# A nanobody against a bacterial AMP-binding protein

The surface that this nanobody covers on a bacterial AMP-binding protein is largely helical. It takes in the beginning of the target chain, an exposed helix face that mixes acidic and small nonpolar side chains, the loop after that helix, and the end of a further helix. All structures and binding outcomes described here come from computation, and none has been measured.

Target sequence: MKSPSEILPAAAQRYGDKVALIYGGRSFSFNELNDASDRIATALVDRGVRPGQTVSLFSQNRWEWLAAYHGALKAGAVVNPVNVMLTAEELAYVLSDCGSVALFRRCRAGPRRTCPGRAIT

Starting nanobody: DVQLQESGGGLVQAGGSLRLSCAASGSIDSLLLIGWWRQAPGKEREFVARIRRNRGIKLADSVKGRFTISIDSAENTLALQMNRLKPEDTAVYYCFALRNRLYWGQGTQVTVSS

In silico complex, binder last:
């Protein structure tokens, strides 16, 4: 029986550069998604995220969300998908309440937003 | 699947040295990361050191200058040279690898007596 973390790597091995996802008028291959998830998993391990710790995902972008989801699973983390409609105050409460040790979020274009990244808490 | 087997643990006096080894079932060069975590009695597992595929090395601050991590590609093994050991280094040391997910060894006990 394979763990959920193995789904994307297996798909990338089988389908390679075939299209996995179309988002925002762009195509993304299985290899591209898998490579992005590998980079995220590597970053989580480098930041000391322990197996079983919670990583929160705050992104409307389906491609980025899937890459982060699978990256977190590869690193052995528990994924907390966060409602992107939350205000900053509501988000801080949710992160504190669930004990999240990292937050992945997208940088919004516009004057009020900071670039997305992984927050260390 | 990647299988990992640690060896080289044991009892050593403070100030002494040990060398841990980790044998991997597949080519180490194909892994994203390979390295060591440790868990002391009553504590959470903590990062010790790792080597990336691109050969980048990271060591925890608590072991910098005392521990050295290396790969022997010919033997397909990872090593951790531990020098100037302290009682605080007492722990079970786990080899880990990242490829399509995290893989863990069974661990090897290191005990540092004062």
């Amino acid at each position: 029986m394979k763990s959920p973390s193995e789904i994307l790597p297996a798909a990338a091995q089988r389908y390679g550069d075939k299209v996995a996802l179309i988002y925002g008028g762009r195509s993304f291959s299985f290899n591209e998604l898998n490579d992005a998830s590998d980079r995220i998993a590597t970053a989580l391990v480098d930041r000391g995220v322990r197996p079983g710790q919670t990583v929160s995902l705050f992104s409307q972008n389906r491609w980025e969300w899937l890459a982060a989801y699978h990256g977190a699973l590869k690193a052995g983390a528990v994924v907390n998908p966060v409602n992107v409609m939350l205000t900053a105050e509501e988000l801080a409460y949710v992160l504190s309440d669930c004990g999240s040790v990292a937050l992945f979020r997208r940088c919004r274009a516009g004057p009020r937003r900071t670039c997305p990244g992984r927050a260390i808490t | 699947d990647v299988q990992l087997q640690e060896s080289g643990g044991g009892l050593v006096q403070a100030g002494g040295s040990l060398r841990l080894s980790c044998a991997a079932s597949g080519s180490i060069d194909s892994l994203l990361l390979i390295g060591w975590w440790r868990q002391a009695p009553g504590k959470e597992r903590e990062f010790v050191a790792r080597i990336r595929r691109n050969r980048g090395i990271k060591l925890a601050d608590s072991v910098k200058g005392r521990f050295t991590i290396s790969i022997d590609s010919a033997e397909n093994t990872l090593a951790l040279q531990m020098n100037r050991l302290k009682p605080e280094d007492t722990a079970v040391y786990y080899c880990f690898a990242l490829r399509n997910r995290l893989y863990w060894g069974q661990g090897t006990q290191v005990t540092v007596s004062s």

Residues are numbered sequentially along each chain, without an antibody numbering scheme. In the starting model, the nanobody's CDR1 lies against target Asp38, Thr42 and Val45, and its CDR2 faces target Asp46. CDR3 reaches from target Val45 across Ala41, Lys74 and Ala75 to Glu6 and Pro9, while the framework meets Gly48, Arg50 and Pro51 of the target loop. Every substitution is in the nanobody, and each mutant is built from and compared with the current lead, initially the starting sequence.

## CDR2 and the acidic helix face

The first mutant combines Arg50Asp in CDR2 with Leu102Ile in CDR3, and predicted binding is much weaker. No reliable complex emerges. Binder Arg50 forms a salt bridge with target Asp46, so an aspartate would replace attraction with repulsion. Leu102 touches target Ala75 and shares a backbone hydrogen bond with Lys74, which a β-branched isoleucine might disturb. The two effects cannot be separated.

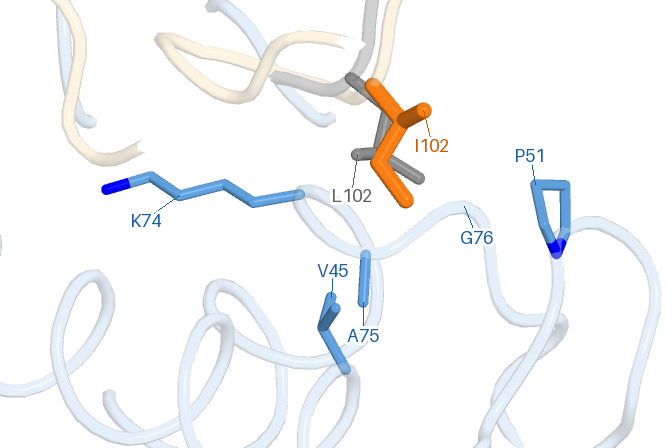
Leu102Ile near target Val45, Pro51, Lys74 and Ala75, with the old side chain in gray, the new one in orange and target residues in blue. Dashes in these pictures mark polar contacts in a single prediction; some don't hold up in repeat predictions, and the text doesn't count them.

Arg50Lys together with Arg52Gln is predicted to diminish binding greatly. Both binder arginines pair with target Asp46 in the current lead, whereas the mutant has no dependable placement. Lysine keeps the charge but lacks the broad guanidinium group, and glutamine is neutral, so a single lysine may be too little to hold this site.

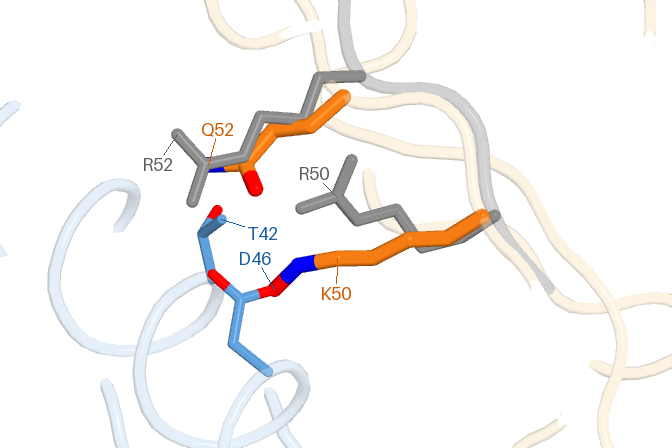
Arg50Lys and Arg52Gln beside target Thr42 and Asp46.

With Leu32Ile and Arg50Asp, the modelled interface deteriorates severely, and the binding arrangement becomes uncertain. Leu32 of CDR1 normally rests against target Asp38. Because the charge reversal opposite target Asp46 could suffice on its own, this result says little about the isoleucine.

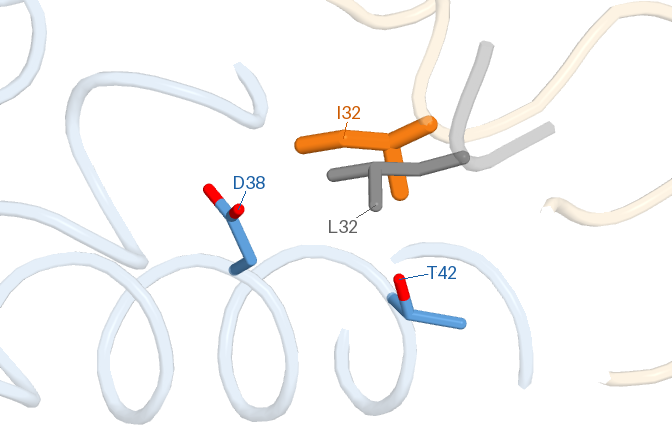
Leu32Ile next to target Asp38 and Thr42.

## CDR3 and the N-terminal helix

Arg101Tyr alone is expected to hurt binding badly. Binder Arg101 lies along target Glu6 and forms a salt bridge with it, which a neutral ring cannot reproduce. The mutant yields no trustworthy complex, suggesting that the starting CDR3 relies on the arginine.

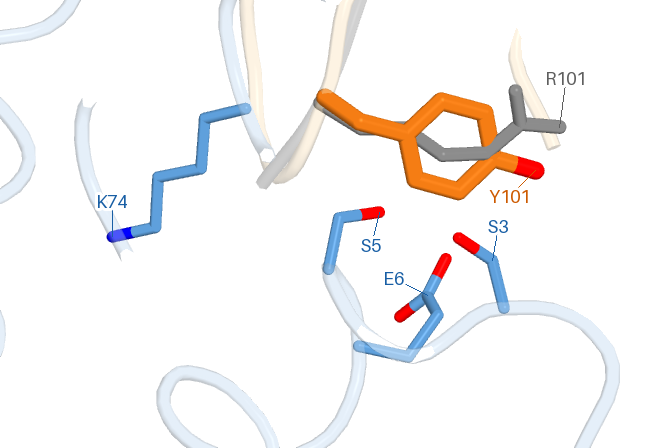
Arg101Tyr among target Ser3, Ser5, Glu6 and Lys74.

Predicted binding is also reduced by Arg101Thr, though less drastically. The short threonine gives up the salt bridge to target Glu6 and only grazes Ser5, Leu73 and Lys74. It appears to fit the space while contributing little.

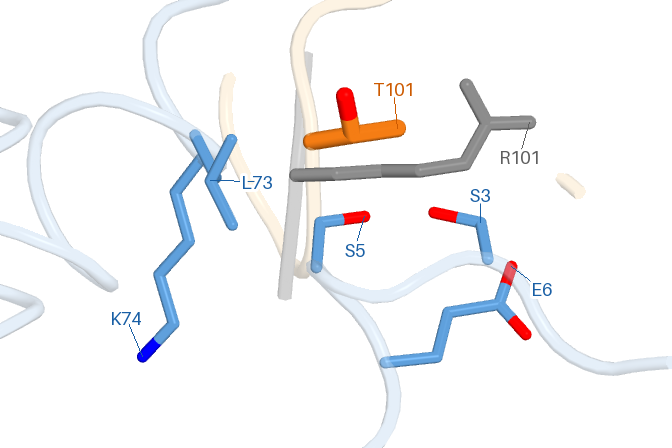
Arg101Thr with target Ser3, Ser5, Glu6, Leu73 and Lys74.

At the neighbouring position, Asn100Trp is predicted to boost binding. The asparagine touches only target Pro9, whereas the tryptophan spreads over Glu6, Pro9, Ala10 and Gln13, and its backbone makes a hydrogen bond to Ser5. A broad ring is well suited to covering an exposed proline and alanine, and both this coverage and the backbone contact may contribute. This mutant becomes the current lead.

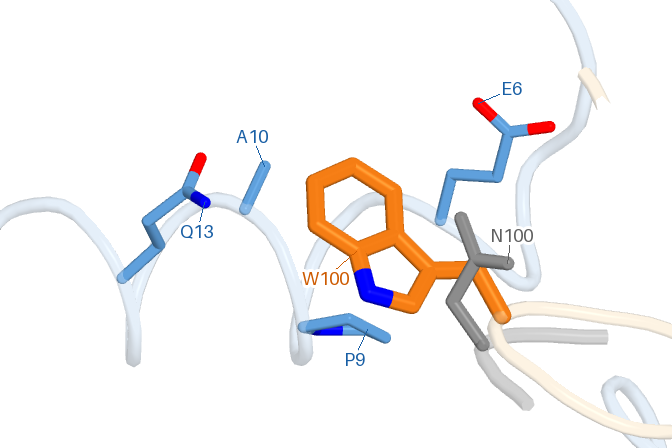
Asn100Trp against target Glu6, Pro9, Ala10 and Gln13.

## The region around target Val45 and its CDR3 flank

Phe96Val with Leu102Ile makes predicted binding far weaker, leaving no credible docked arrangement. Binder Phe96 covers target Val45, and Leu102 sits beside Lys74 and Ala75. Valine may be too short to replace the ring, but the isoleucine could also be responsible.

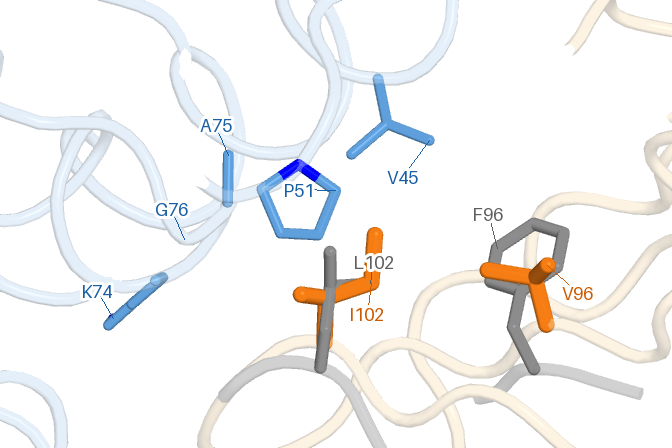
Phe96Val and Leu102Ile near target Val45, Pro51, Lys74 and Ala75.

When Arg101Tyr is introduced beside Trp100, the modelled interface deteriorates sharply. Binder Arg101 still forms its salt bridge with target Glu6 in the current lead, and the complex cannot be placed reliably once it is replaced. The neighbouring tryptophan does not compensate.

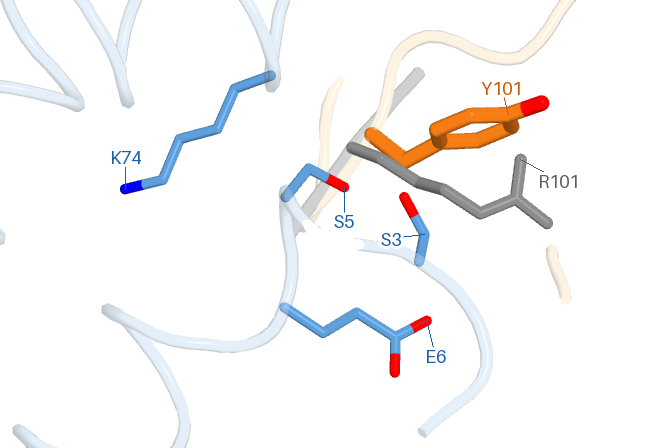
Arg101Tyr with target Ser3, Ser5, Glu6 and Lys74.

In CDR1, Leu33Phe is predicted to diminish binding greatly. The phenylalanine meets target Thr42 and Val45 just as the leucine does, but binder Trp37 loses target Gly48, and binder Leu98 loses target Ala41 and Lys74. The larger ring probably props the surfaces apart, so that the cost appears away from the substitution.

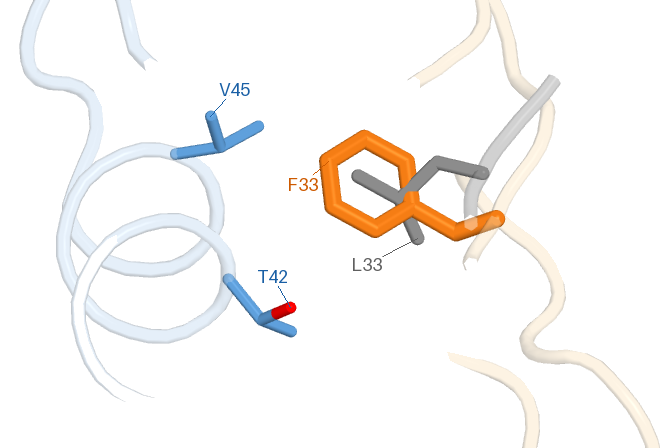
Leu33Phe against target Thr42 and Val45.

## CDR3 between target Ser5 and Pro51

For the triple mutant Arg52Asn, Trp100Ser and Leu102Tyr, predicted binding is improved. Binder Arg52 has already left target Asp46 in the current lead and merely brushes Thr42, so little seems lost when asparagine makes no lasting contact. Ser100 keeps the backbone hydrogen bond to target Ser5 and the contact with Glu6, but gives up Pro9, Ala10 and Gln13. Tyr102 loses the backbone bond to target Lys74, keeps Ala75 and reaches Pro51, a natural partner for an aromatic ring.

Elsewhere, binder Phe47 gains target Val45, while binder Leu98 and Trp104 release target Lys74 and Pro51 respectively. The interface seems to settle differently, and no single substitution can take the credit. All three are carried into the current lead.

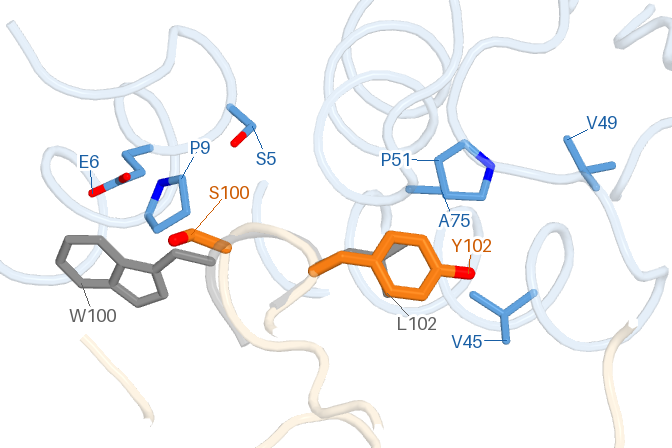
Trp100Ser and Leu102Tyr with target Ser5, Glu6, Pro9, Val45, Pro51 and Ala75.

Arg50Asn paired with Tyr102Met is expected to hurt binding. The salt bridge to target Asp46 becomes a neutral hydrogen bond. Met102 touches target Val45 and Ala75 and restores the backbone bond to Lys74, leaving Pro51 to binder Trp104. Binder Phe47 loses target Val45, and Ser100 loses target Glu6. Either the missing charge or the missing ring may explain the decline.

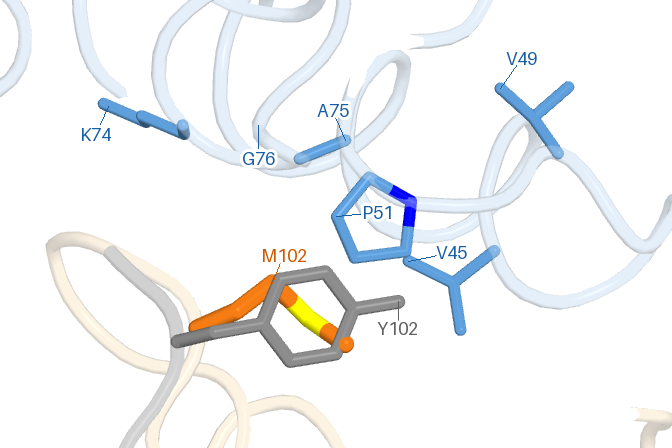
Tyr102Met among target Val45, Val49, Pro51, Lys74 and Ala75.

With Arg101Pro, predicted binding is weaker. In the current lead, binder Arg101 only skims target Ser3, Ser5, Glu6 and Lys74, and proline similarly skims Ser5 and Glu6. Binder Ser100 now rests against target Ser5 but loses its backbone hydrogen bond there, plausibly because proline constrains the loop. A new salt bridge from binder Arg53 to target Asp38 and the return of Trp104 to target Pro51 do not offset the loss.

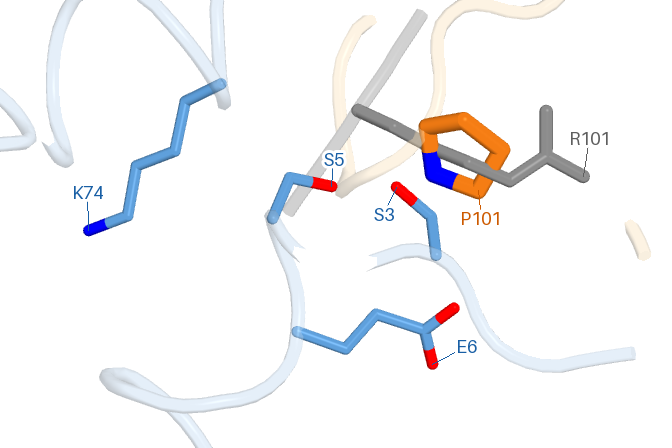
Arg101Pro near target Ser3, Ser5, Glu6 and Lys74.

## CDR1 and CDR3 across the helices

Leu32Tyr causes the modelled interface to deteriorate severely. Binder Leu32 fits against target Asp38, and no convincing complex is obtained with tyrosine. The longer, rigid side chain may crowd the helix, although there is no dependable structure to confirm this.

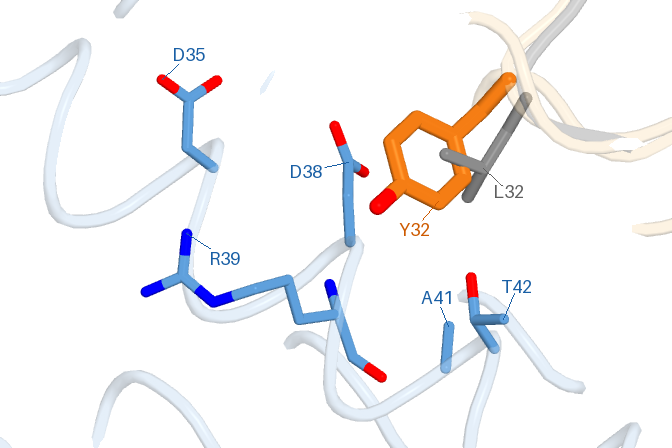
Leu32Tyr beside target Asp35, Asp38, Arg39, Ala41 and Thr42.

Predicted binding is reduced by Arg101Asp. The aspartate keeps faint contact with target Ser3, Ser5 and Lys74 but no longer touches Glu6. The contacts change little, so the likely explanation is electrostatic: a negative charge replaces a positive one near a glutamate.

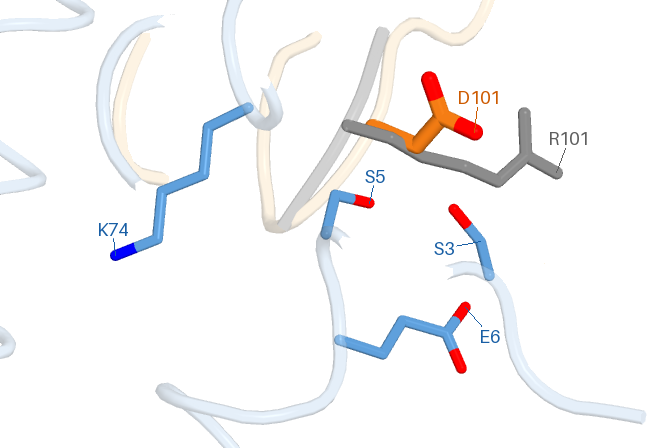
Arg101Asp with target Ser3, Ser5, Glu6 and Lys74.

Combining Arg50Asp and Arg101Tyr is expected to hurt binding greatly, and the nanobody finds no well-defined position. The salt bridge to target Asp46 is again exchanged for like charges, while the light contacts of binder Arg101 are put at risk. The charge reversal obscures whatever the tyrosine does in this background.

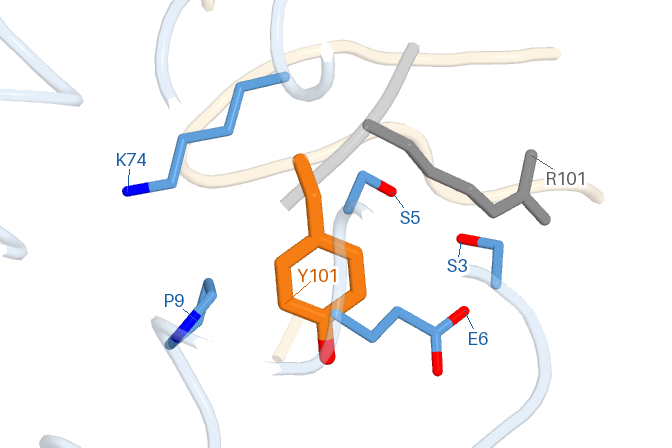
Arg101Tyr near target Ser3, Ser5, Glu6, Pro9 and Lys74.

Phe96Leu with Arg101Asp leaves predicted binding far weaker, without a reliable complex. Since Arg101Asp alone is less damaging in the same background, shrinking Phe96 appears to add to the harm. Leucine is hydrophobic, but it may not cover target Val45 as the ring does.

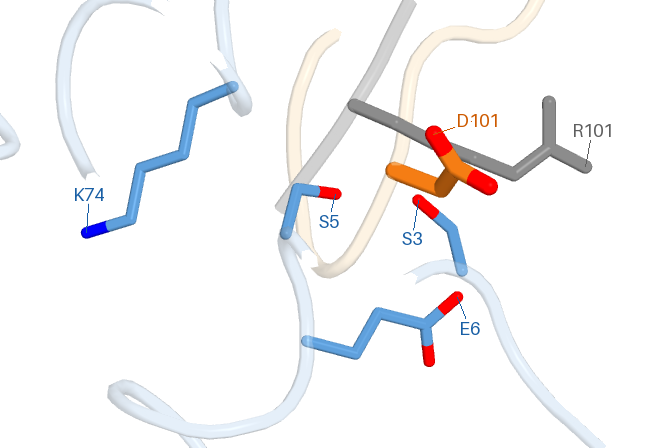
Arg101Asp, laid onto the earlier design's pose, with target Ser3, Ser5, Glu6 and Lys74.

Leu98Phe and Ser100Thr together are predicted to diminish binding markedly. In the current lead, binder Leu98 touches target Ala41, and Ser100 engages target Ser5 and Glu6; the mutant cannot be positioned with any certainty. Phenylalanine may overfill the space by Ala41, or the branched threonine may disturb the backbone near Ser5.

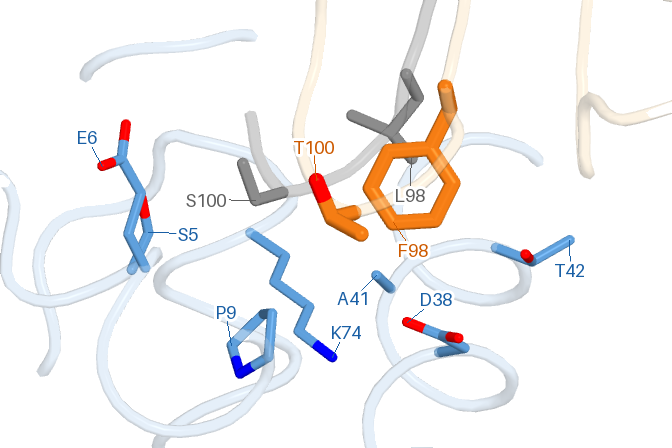
Leu98Phe and Ser100Thr with target Ser5, Glu6, Asp38, Ala41, Thr42 and Lys74.

After Leu33Gln, predicted binding is much weaker. Glutamine keeps target Val45 and hydrogen bonds to Asp46, but leaves Thr42. Binder Arg53 gains a salt bridge to target Asp38, Lys58 a hydrogen bond to the target Asp46 backbone, and Tyr102 a contact with target Val45. Meanwhile, binder Phe47 and Ser100 lose target Val45 and Glu6 respectively. The added polar bonds apparently cannot replace a snug nonpolar fit, which phenylalanine also seems to upset.

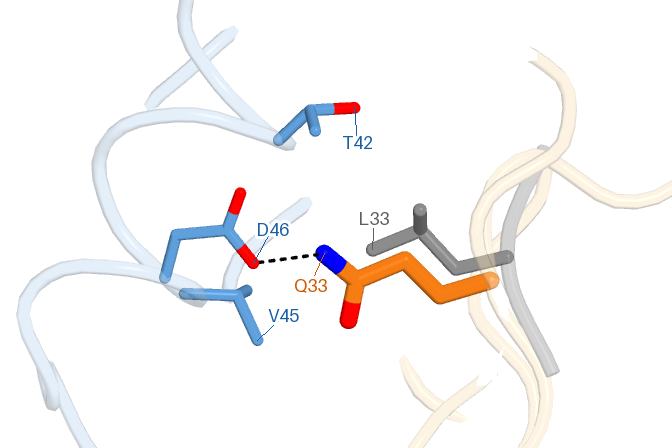
Leu33Gln beside target Thr42, Val45 and Asp46.

With Ser100Tyr and Arg101Tyr, the modelled interface improves. Tyr100 keeps the backbone hydrogen bond to target Ser5 and the contact with Glu6, and extends onto Pro9. Tyr101 lies against target Lys2, Ser3 and Glu6, where the arginine made only glancing contact, and binder Arg53 pairs with target Asp38.

Tyrosine at 101 may be acceptable here because the arginine's salt bridge has already gone, and binder Arg50 remains intact. Neither substitution is tested alone in this background, so the gain belongs to the pair, and both are kept.

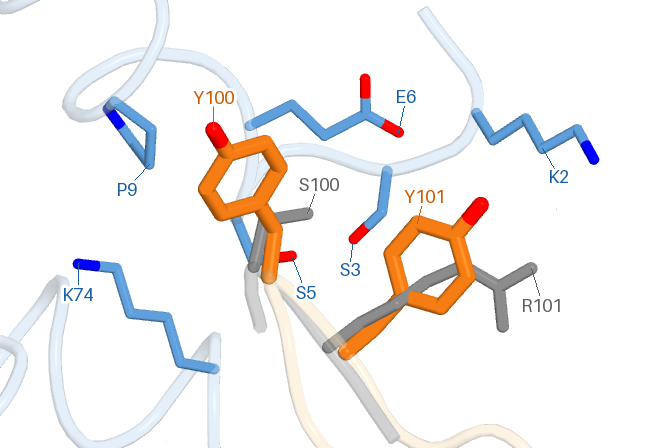
Ser100Tyr and Arg101Tyr against target Lys2, Ser3, Ser5, Glu6 and Pro9.

## The interface as a whole

This last mutant is the best design overall. It differs from the start by Arg52Asn, Asn100Tyr, Arg101Tyr and Leu102Tyr, and its predicted binding is far stronger, with a confidently modelled interface.

Final nanobody: DVQLQESGGGLVQAGGSLRLSCAASGSIDSLLLIGWWRQAPGKEREFVARINRNRGIKLADSVKGRFTISIDSAENTLALQMNRLKPEDTAVYYCFALRYYYYWGQGTQVTVSS

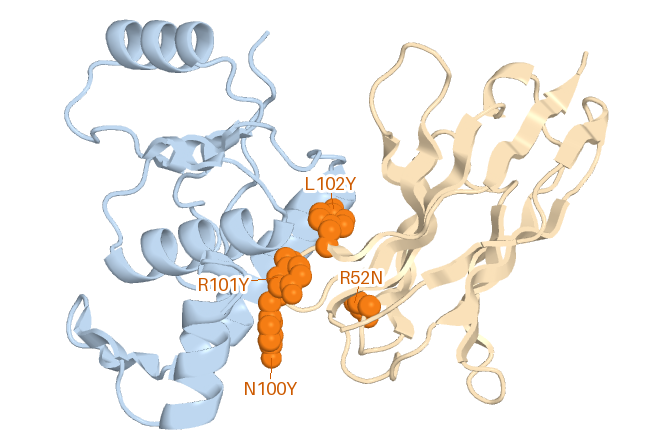
The whole final complex, with the target in pale blue, the binder in pale orange and the side chains that differ from the start as orange spheres.

The predictions favor a closely fitted nonpolar centre over target Ala41, Thr42 and Val45, supplied by binder Leu33, Phe47, Phe96 and Leu98, with Leu32 against target Asp38. Larger rings at 32 or 33 and glutamine at 33 are best avoided. Shrinking Phe96 or enlarging Leu98 also looks unfavorable, although these are tested only in combinations.

Around this centre, the models favor complementary charge. Binder Arg50 pairs with target Asp46, and every mutant that replaces it fares worse, though each has a second substitution. Binder Arg52 can be given up in the later background. Binder Arg53 pairs with target Asp38, but that bridge also appears in weaker mutants and is not sufficient. In the framework, Asp1 pairs with target Lys2, and Glu44 and Trp37 engage the target's own Arg50.

In CDR3, the predictions favor aromatic coverage of target Pro9 and Pro51 from positions 100 and 102, with the backbone at 100 bonded to target Ser5. Serine at 100 shows that a ring there is not essential. Position 101 depends on context: arginine is preferred while it bridges to target Glu6, tyrosine is favored only in the later background alongside Tyr100, and threonine, proline and aspartate are each predicted to weaken binding.